# Designing a minibinder against a head decoration protein

A phenylalanine in a loop near the C terminus is the landmark of this site on the target, a head decoration protein from Pseudomonadota. Its ring offers a broad nonpolar surface to the 73-residue minibinder discussed here. Every structure and outcome below is computed, and none has been tested by experiment.

Target sequence: MAYRTFVEPVRAGAFLRSQGPGDISRDNAVLASGAGACPTGTVLGRVMATGKYVPLDPAAATGAEVASAILFRDVDATSSDVPCGVVARLAEVKADLLVWPAGISPEDKAAAIGQLAVNFIILR

Starting binder: SSHDDDADRIERFLEILIEALEEALEEMPPDEPMVIEVEYRGGNYMRLEIPNKEMLRAMLDRAREMLREARAQ

Computed backbone of the complex, before any changes:
């Protein structure tokens, strides 16, 4: 017997508890082609050579290994670069609504949390 | 527009944040964590748990970079 469960989608920015004044906390950015379908709350690294974001990849050497922003809304960048909004600084976020790379080690996750904290992105 | 008012508010907030971080650097014990709270939206506080001076220096450097960028716009 097969069962399917329907779960209400997470709203854009549901992870966000608070942010700084004006637009200081958010950047207009690009999610790089090949990133796939990324839900709101995806932890991102920034590829230094292009300035584009991809899902955090602790094994990379491109800048993608450094947690630097959080994706604001669902974006599908499977086949093309896609404009997106990111939370890049000065925000308090719900830790359990963030989306991490599958299989991330506790050590890599702790490092990423520290990297976000240096940009004043505080998990609570 | 809220953008014009927001530019002044952003710079003022970053100046306050930097001053708070600079004061914390002078007062922080060498090997003990420190907590500071910084008001950033009338009545809302960002609670910063700073584990050591190395992290505090990194945060301060980042906040100074943010202010330079805000002033360049």
């Amino acid at each position: 017997m097969a069962y399917r469960t329907f779960v209400e989608p997470v709203r854009a920015g549901a992870f966000l508890r608070s942010q700084g004044p004006g637009d200081i906390s958010r950047d207009n950015a690009v999610l790089a082609s090949g990133a796939g379908a990324c839900p709101t709350g995806t932890v991102l690294g920034r590829v230094m050579a292009t300035g584009k974001y991809v899902p955090l990849d602790p094994a990379a050497a491109t800048g993608a290994e450094v947690a630097s922003a959080i994706l604001f809304r669902d974006v599908d960048a499977t086949s093309s670069d896609v404009p997106c909004g990111v939370v890049a600084r000065l925000a308090e976020v719900k830790a359990d609504l963030l989306v991490w790379p599958a299989g991330i080690s506790p050590e890599d996750k702790a490092a990423a949390i520290g990297q976000l904290a240096v940009n004043f992105i505080i998990l609570r | 527009s809220s953008h014009d008012d927001d530019a002044d508010r952003i710079e003022r907030f970053l100046e306050i944040l930097i001053e708070a971080l600079e004061e914390a650097l002078e007062e922080m014990p060498p090997d003990e964590p420190m907590v500071i709270e910084v008001e950033y939206r009338g009545g809302n506080y960002m609670r910063l748990e700073i584990p050591n001076k190395e992290m505090l220096r990194a945060m301060l450097d980042r906040a100074r970079e943010m202010l330079r960028e805000a002033r360049a716009q």

That phenylalanine is target Phe120, initially surrounded by binder Leu17, Leu21, Met46, Leu48, Met59, Ala63 and Met66. The binder's first helix also lies against the target loop holding Pro21 and Ile24, while its second helix meets the target helix bearing Val118 and Asn119. Each candidate is made from the best design so far, called the reference, and compared with it.

## 1. His3Arg/Met55Phe

His3Arg/Met55Phe is predicted to be beneficial, and this candidate becomes the reference. In the binder's second helix, Met55 reaches only target Val118, whereas Phe55 also covers Gly114 and Ala117. A flat ring plausibly suits a helical surface left open by such small residues. Binder position 3, in the first helix, has no lasting target contact in either form. That points toward Phe55, although the changes are not tested separately.

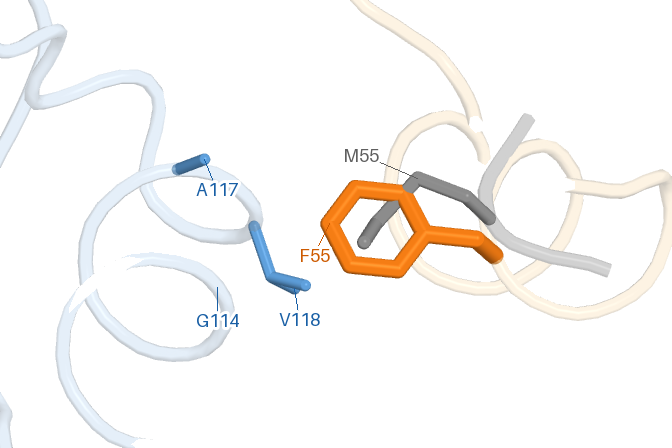
Met55Phe beside target Gly114, Ala117 and Val118, with the old side chain gray, the new one orange and target residues blue. Only one of the repeated predictions is pictured each time, with dashes for its possible hydrogen bonds; a bond that most other predictions lack is treated as absent in the text.

## 2. Arg62His

Arg62His gives a poorer predicted binder and is dropped. Arg62, in the binder's second helix, hydrogen-bonds to target Asn119 and lies against both Asn119 and Phe120. Histidine still bonds to Asn119, and it rests on target Val118 and bonds to its backbone, but it no longer touches Phe120. Binder Met66 also loses target Asn119. The added hydrogen bond apparently cannot replace the packing of arginine's long side chain.

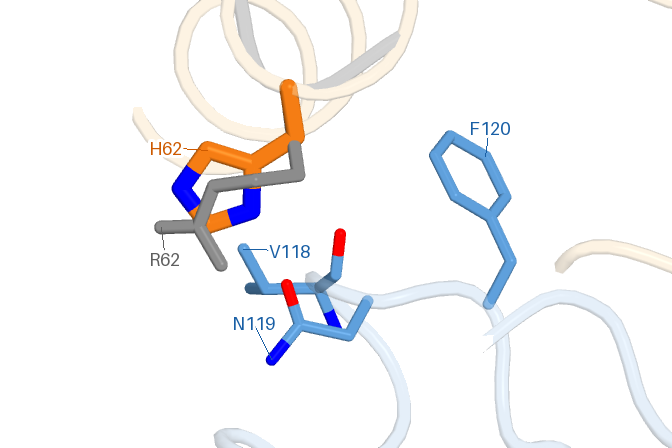
Arg62His with target Val118, Asn119 and Phe120.

## 3. Ile10Asn/Arg47Ala/Arg62Lys

The predicted effect of Ile10Asn/Arg47Ala/Arg62Lys is strongly negative, so the reference stands. In the binder's first helix, Asn10 keeps isoleucine's contact with target Ile24 but loses Pro21. Binder Lys62 packs against target Asn119 and Phe120 without arginine's hydrogen bond, while loop position 47 only grazes the target before and after.

Elsewhere, binder Arg9 loses target Pro21 and binder Met66 loses target Asn119. New hydrogen bonds from binder Tyr40 to the target backbone at Gly20 and Leu90 do not compensate. The losses at positions 10 and 62 are both plausible causes.

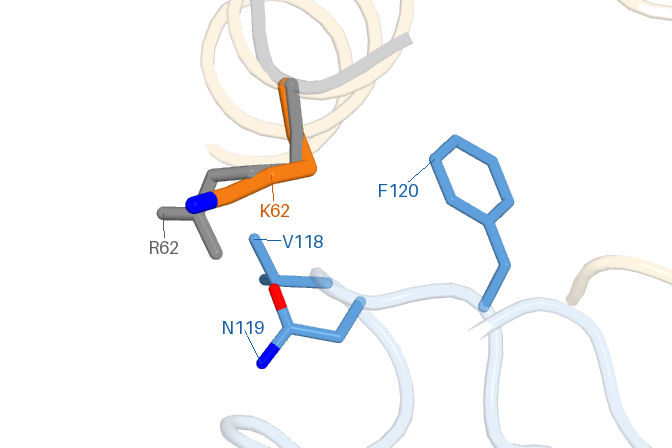
Arg62Lys with target Val118, Asn119 and Phe120.

## 4. Ile10Val/Phe55Tyr

Ile10Val/Phe55Tyr is predicted to be deleterious and is not kept. Binder Val10 still touches target Pro21 and Ile24, though binder Phe13 loses Pro21. Binder Tyr55 hydrogen-bonds to the backbone of target Gly114 and packs against Gly114 and Val118, but gives up Ala117. A hydroxyl is costly to remove from water and may disturb the ring's fit, but this pair cannot establish which change is responsible.

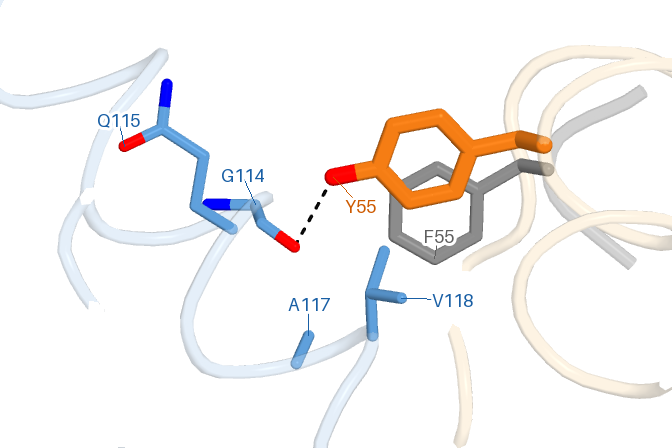
Phe55Tyr with target Gly114, Gln115, Ala117 and Val118.

## 5. Ile10Gln/Phe13Tyr/Met66Ile

Ile10Gln/Phe13Tyr/Met66Ile yields a better predicted binder, and all three changes carry forward. Binder Gln10 retains the packing against target Pro21 and Ile24 and adds hydrogen bonds to Asp23 and the Pro21 backbone. One helical turn along, binder Tyr13 adds target Gly20 to its contacts with Pro21 and Leu90.

In the second helix, binder Ile66 trades target Asn119 for Ile24 while keeping Arg89, Leu90 and Phe120, and binder Arg62 picks up target Val118. All three new side chains engage the target's Gly20 to Ile24 loop more fully, which may explain the gain, but none can be credited alone.

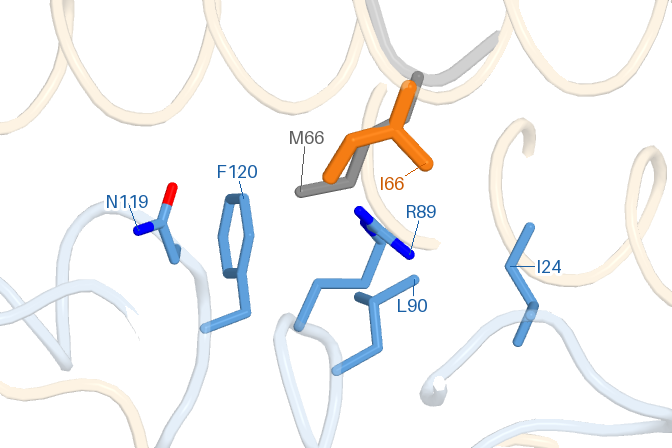
Met66Ile with target Ile24, Arg89, Leu90, Asn119 and Phe120.

## 6. Gln10Val

Gln10Val is predicted to be neutral, and the reference keeps glutamine. Valine preserves the packing against target Pro21 and Ile24 but cannot form glutamine's hydrogen bonds. Those bonds therefore seem to add little net benefit, perhaps because they merely replace bonds to water.

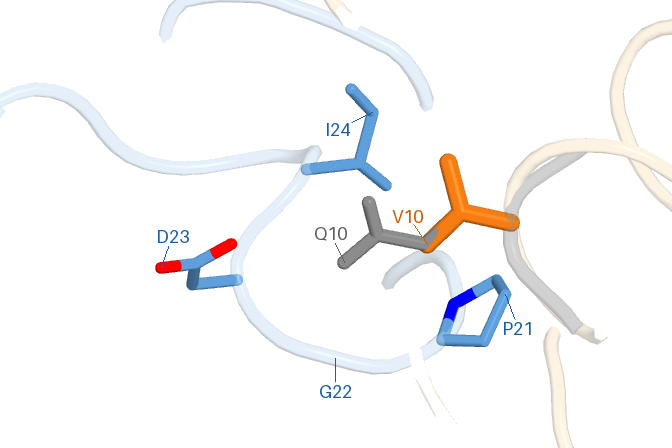
Gln10Val with target Pro21, Gly22, Asp23 and Ile24.

## 7. Arg62Phe

With Arg62Phe, the candidate is a much poorer predicted binder and is discarded. Binder Arg62 lies across target Val118, Asn119 and Phe120 and hydrogen-bonds to Asn119. The variant cannot be placed reliably on the target, so its contacts are unknown. A rigid ring with no hydrogen-bond donor is presumably a poor substitute for a flexible chain with a polar tip.

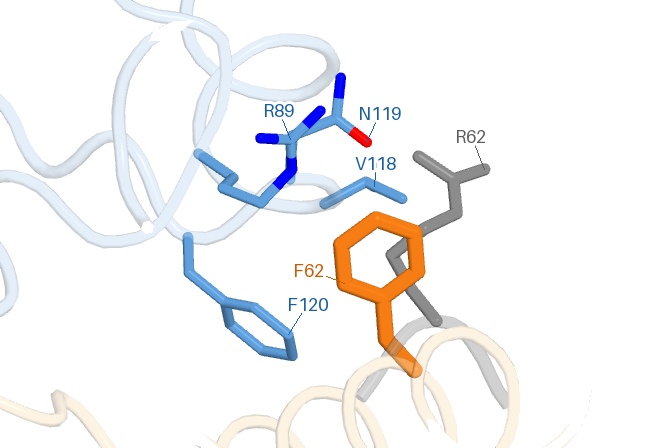
Arg62Phe with target Arg89, Val118, Asn119 and Phe120.

## 8. Tyr40Leu

For Tyr40Leu the predicted effect is positive, making this the new reference. Although this binder loop residue touches the target in the starting design, it has no persistent contact by this stage, and neither does leucine. Binder Met46 gains target Ile122, while binder Ile66 loses Phe120. The loop may settle differently, but the contacts do not clearly explain the improvement.

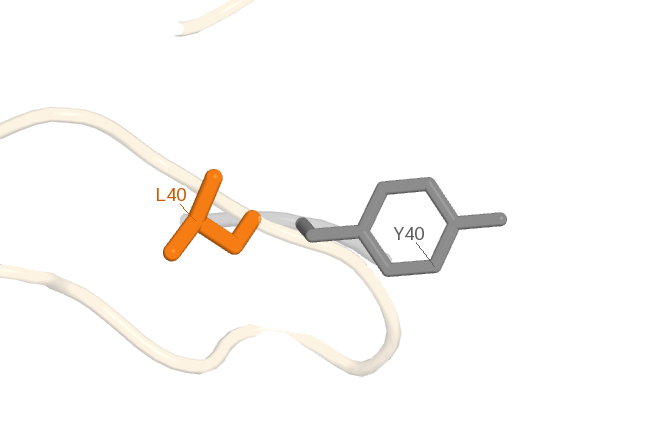
Tyr40Leu, with no target residue near enough to draw.

## 9. Tyr45Arg

Tyr45Arg has an essentially neutral predicted effect and is not adopted. Binder Tyr45, in a loop, only brushes target Glu92 and Arg124, and arginine brushes Glu92 alone. Opposite charges might suggest a salt bridge, but the contact seems too marginal to matter.

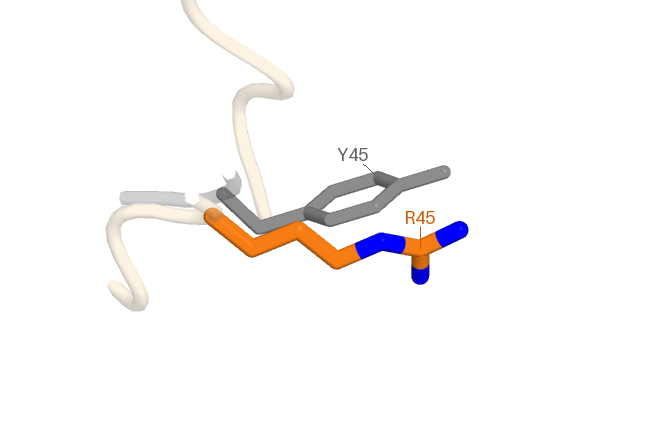
Tyr45Arg, with no target residue within drawing range.

## 10. Asn44Tyr

Asn44Tyr is predicted to be strongly deleterious, leaving the reference unchanged. Binder Asn44 is a loop residue with no regular target partner, whereas tyrosine lies against target Gln19, Gly20 and Pro21. Binder Ile66 regains target Phe120, but binder Tyr13 loses Gly20. The new ring may compete for occupied surface, or the loop may need a backbone shape that asparagine adopts more easily.

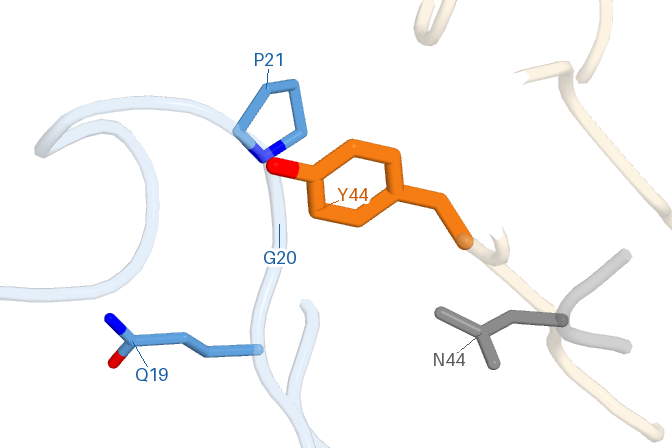
Asn44Tyr with target Gln19, Gly20 and Pro21, the old binder superimposed on the new pose.

## 11. Asp6Glu/Asn44Tyr

Asp6Glu/Asn44Tyr makes a poorer predicted binder, and neither change is kept. In the binder's first helix, Asp6 has no consistent contact in the reference, while the longer Glu6 touches target Gly22 and hydrogen-bonds to its backbone. Binder Tyr44 now rests on target Ser18. Tyrosine accompanies a loss in both placements, which hints that removing asparagine from the loop is part of the problem.

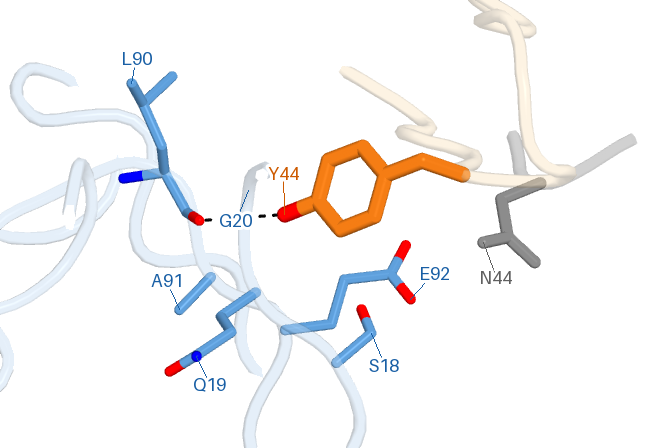
Asn44Tyr with target Ser18, Gln19, Gly20, Leu90, Ala91 and Glu92.

## 12. Asp6Glu

On its own, Asp6Glu is predicted to be neutral, so aspartate stays. Glutamate again adds packing and a backbone hydrogen bond at target Gly22, perhaps offset by the cost of fixing a flexible, charged side chain. This suggests that Asn44Tyr drives the loss in candidate 11.

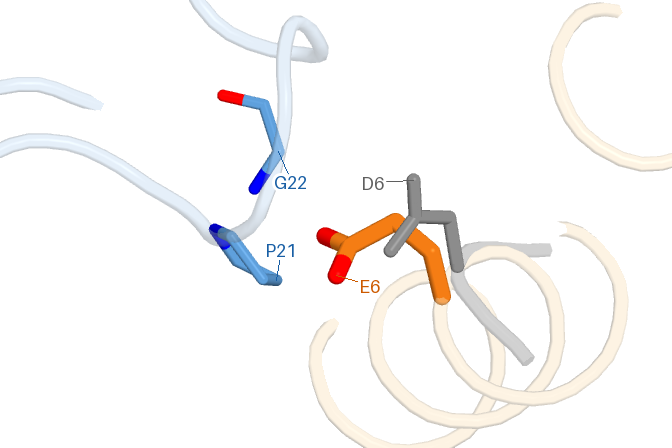
Asp6Glu with target Pro21 and Gly22.

## 13. Met28Ile/Tyr45Arg/Asn52Gly

The predicted effect of Met28Ile/Tyr45Arg/Asn52Gly is negative, and the reference holds. All three sit in binder loops. Positions 28 and 52 make no sustained target contact before or after, and Arg45 again just skims target Glu92. Since Tyr45Arg alone is neutral, the other changes may be unsettling the binder's fold, though the contacts offer no explanation.

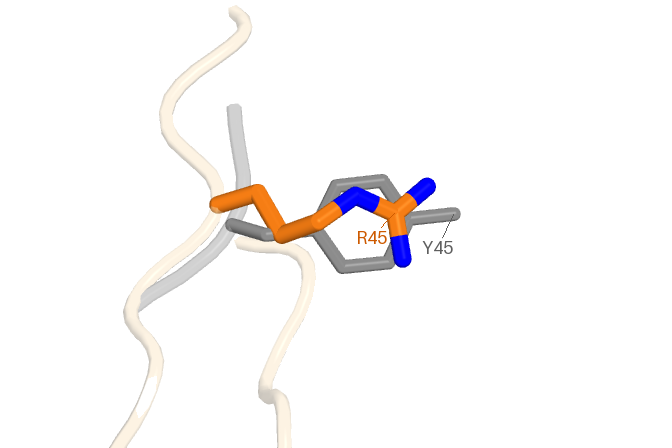
Tyr45Arg in this candidate, with no target residue close enough to show.

## 14. Ala7Ile

Ala7Ile is neither a better nor a poorer predicted binder, and is not carried forward. Position 7 lies in the binder's first helix, but neither side chain stays in touch with the target. The extra nonpolar bulk apparently finds no target surface to cover.

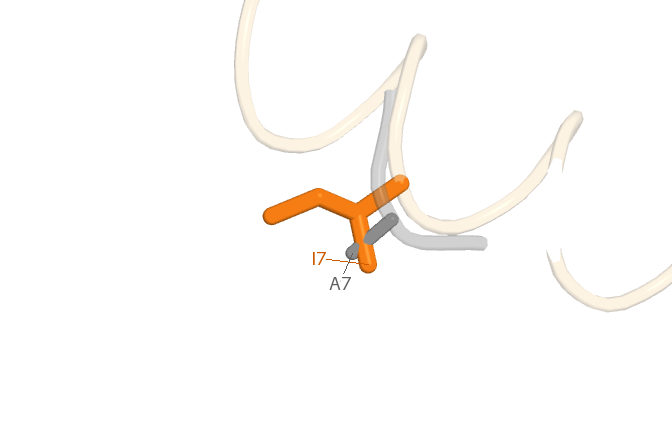
Ala7Ile, with no target residue near enough to draw.

## 15. Val38Pro

Val38Pro is predicted to be beneficial and joins the reference. Neither residue at this binder loop position holds a target contact, but nearby binder Arg41 now packs against target Pro21. Proline restricts backbone rotation, so it may help indirectly by holding the loop in a suitable shape.

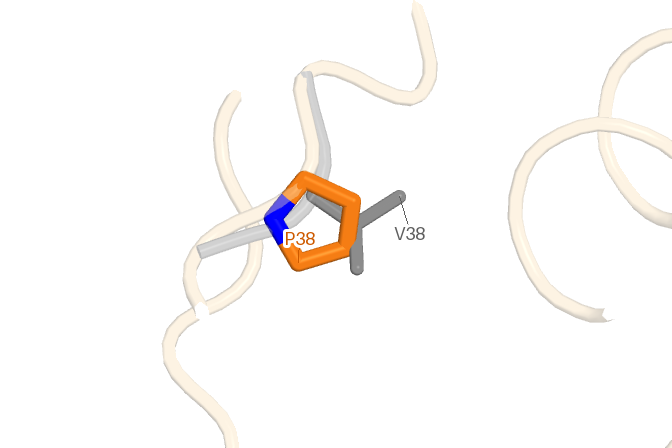
Val38Pro, with no target residue within drawing range.

## 16. Tyr45Arg

Repeated on the new reference, Tyr45Arg again has a neutral predicted effect and is left out. Both side chains make only glancing contact with target Glu92. Even with Pro38 in place, binder position 45 appears peripheral.

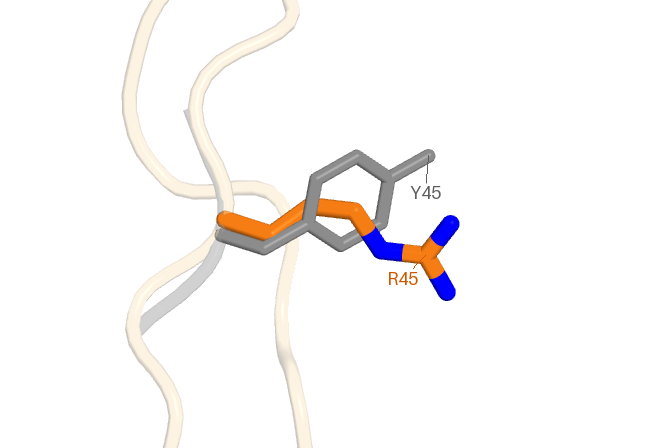
Tyr45Arg, with no target residue close enough to show.

## 17. Met46Ile/Ile66Val

Met46Ile/Ile66Val is a far poorer predicted binder and is set aside. In the reference, binder Met46 extends from a loop to target Leu90 and Ile122, and binder Ile66 meets target Ile24, Arg89 and Leu90. No dependable binding arrangement emerges for the variant. Both changes preserve nonpolar character but shorten reach, so they may loosen the packing around Leu90. Their separate effects are unknown.

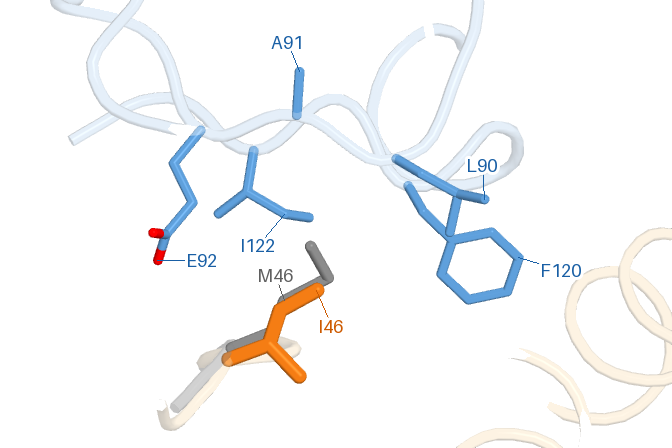
Met46Ile with target Leu90, Ala91, Glu92, Phe120 and Ile122, the variant superimposed on the earlier design's pose.

## 18. Gln10Leu/Leu14Gln/Met46Glu

Gln10Leu/Leu14Gln/Met46Glu has a strongly negative predicted effect and is not retained. Binder Leu10 keeps only target Ile24, losing Pro21 and glutamine's hydrogen bonds. In the same helix, binder Leu14 grazes target Leu90, and Gln14 grazes Leu90 and Phe120. Binder Glu46 loses methionine's hold on target Leu90 and Ile122.

The binder also shifts, and its Tyr13, Arg41 and Arg62 lose target Gly20, Pro21 and Phe120, respectively. A charge facing nonpolar surface is a plausible cause, but the other changes may contribute.

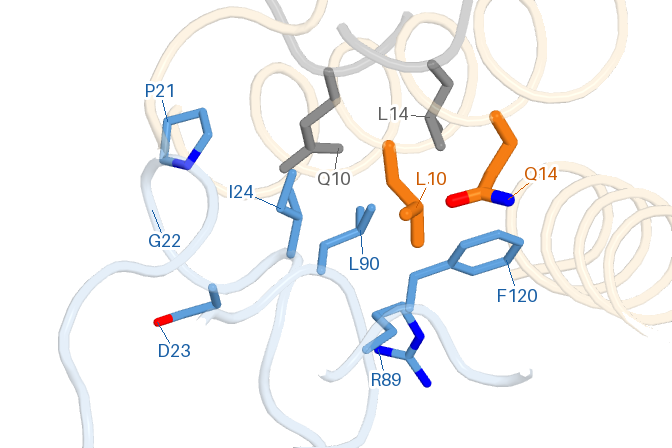
Gln10Leu/Leu14Gln with target Pro21 through Ile24, Arg89, Leu90 and Phe120.

## The final design and what this target wants

The best design is candidate 15, which carries His3Arg/Ile10Gln/Phe13Tyr/Val38Pro/Tyr40Leu/Met55Phe/Met66Ile. It is a much better predicted binder than the starting design, and its interface is modelled with confidence.

Final binder: SSRDDDADRQERYLEILIEALEEALEEMPPDEPMVIEPELRGGNYMRLEIPNKEFLRAMLDRAREILREARAQ

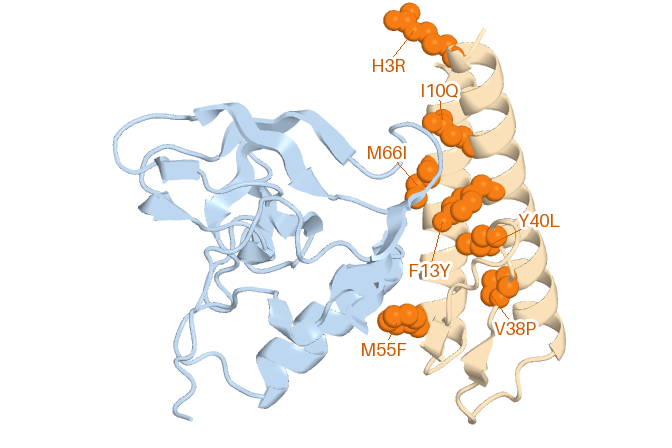
The whole final complex, with the target pale blue, the binder pale orange and side chains that differ from the start as orange spheres.

The predictions favor a nonpolar enclosure for target Phe120, supplied by binder Leu17, Leu21, Leu48, Met59 and Ala63. Beside it they favor binder Arg62, which both packs against Phe120 and hydrogen-bonds to target Asn119. Histidine and phenylalanine fare worse there, as does the combination containing lysine.

Combined changes suggest a preference for phenylalanine at binder position 55, over target Gly114, Ala117 and Val118, and for nonpolar side chains with enough reach around target Leu90, here binder Met46 and Ile66. At the target's Pro21 loop, the favored designs have an aromatic residue at binder position 13 and a side chain at position 10 that touches both Pro21 and Ile24, with glutamine and valine about equal. In the binder's own loop, the predictions favor Pro38 and Leu40, apparently for indirect reasons.

They argue against tyrosine at binder position 44 and, less directly, against a charge at position 46 or shortening positions 46 and 66 together. They also give little reason to trade existing packing for an extra hydrogen bond.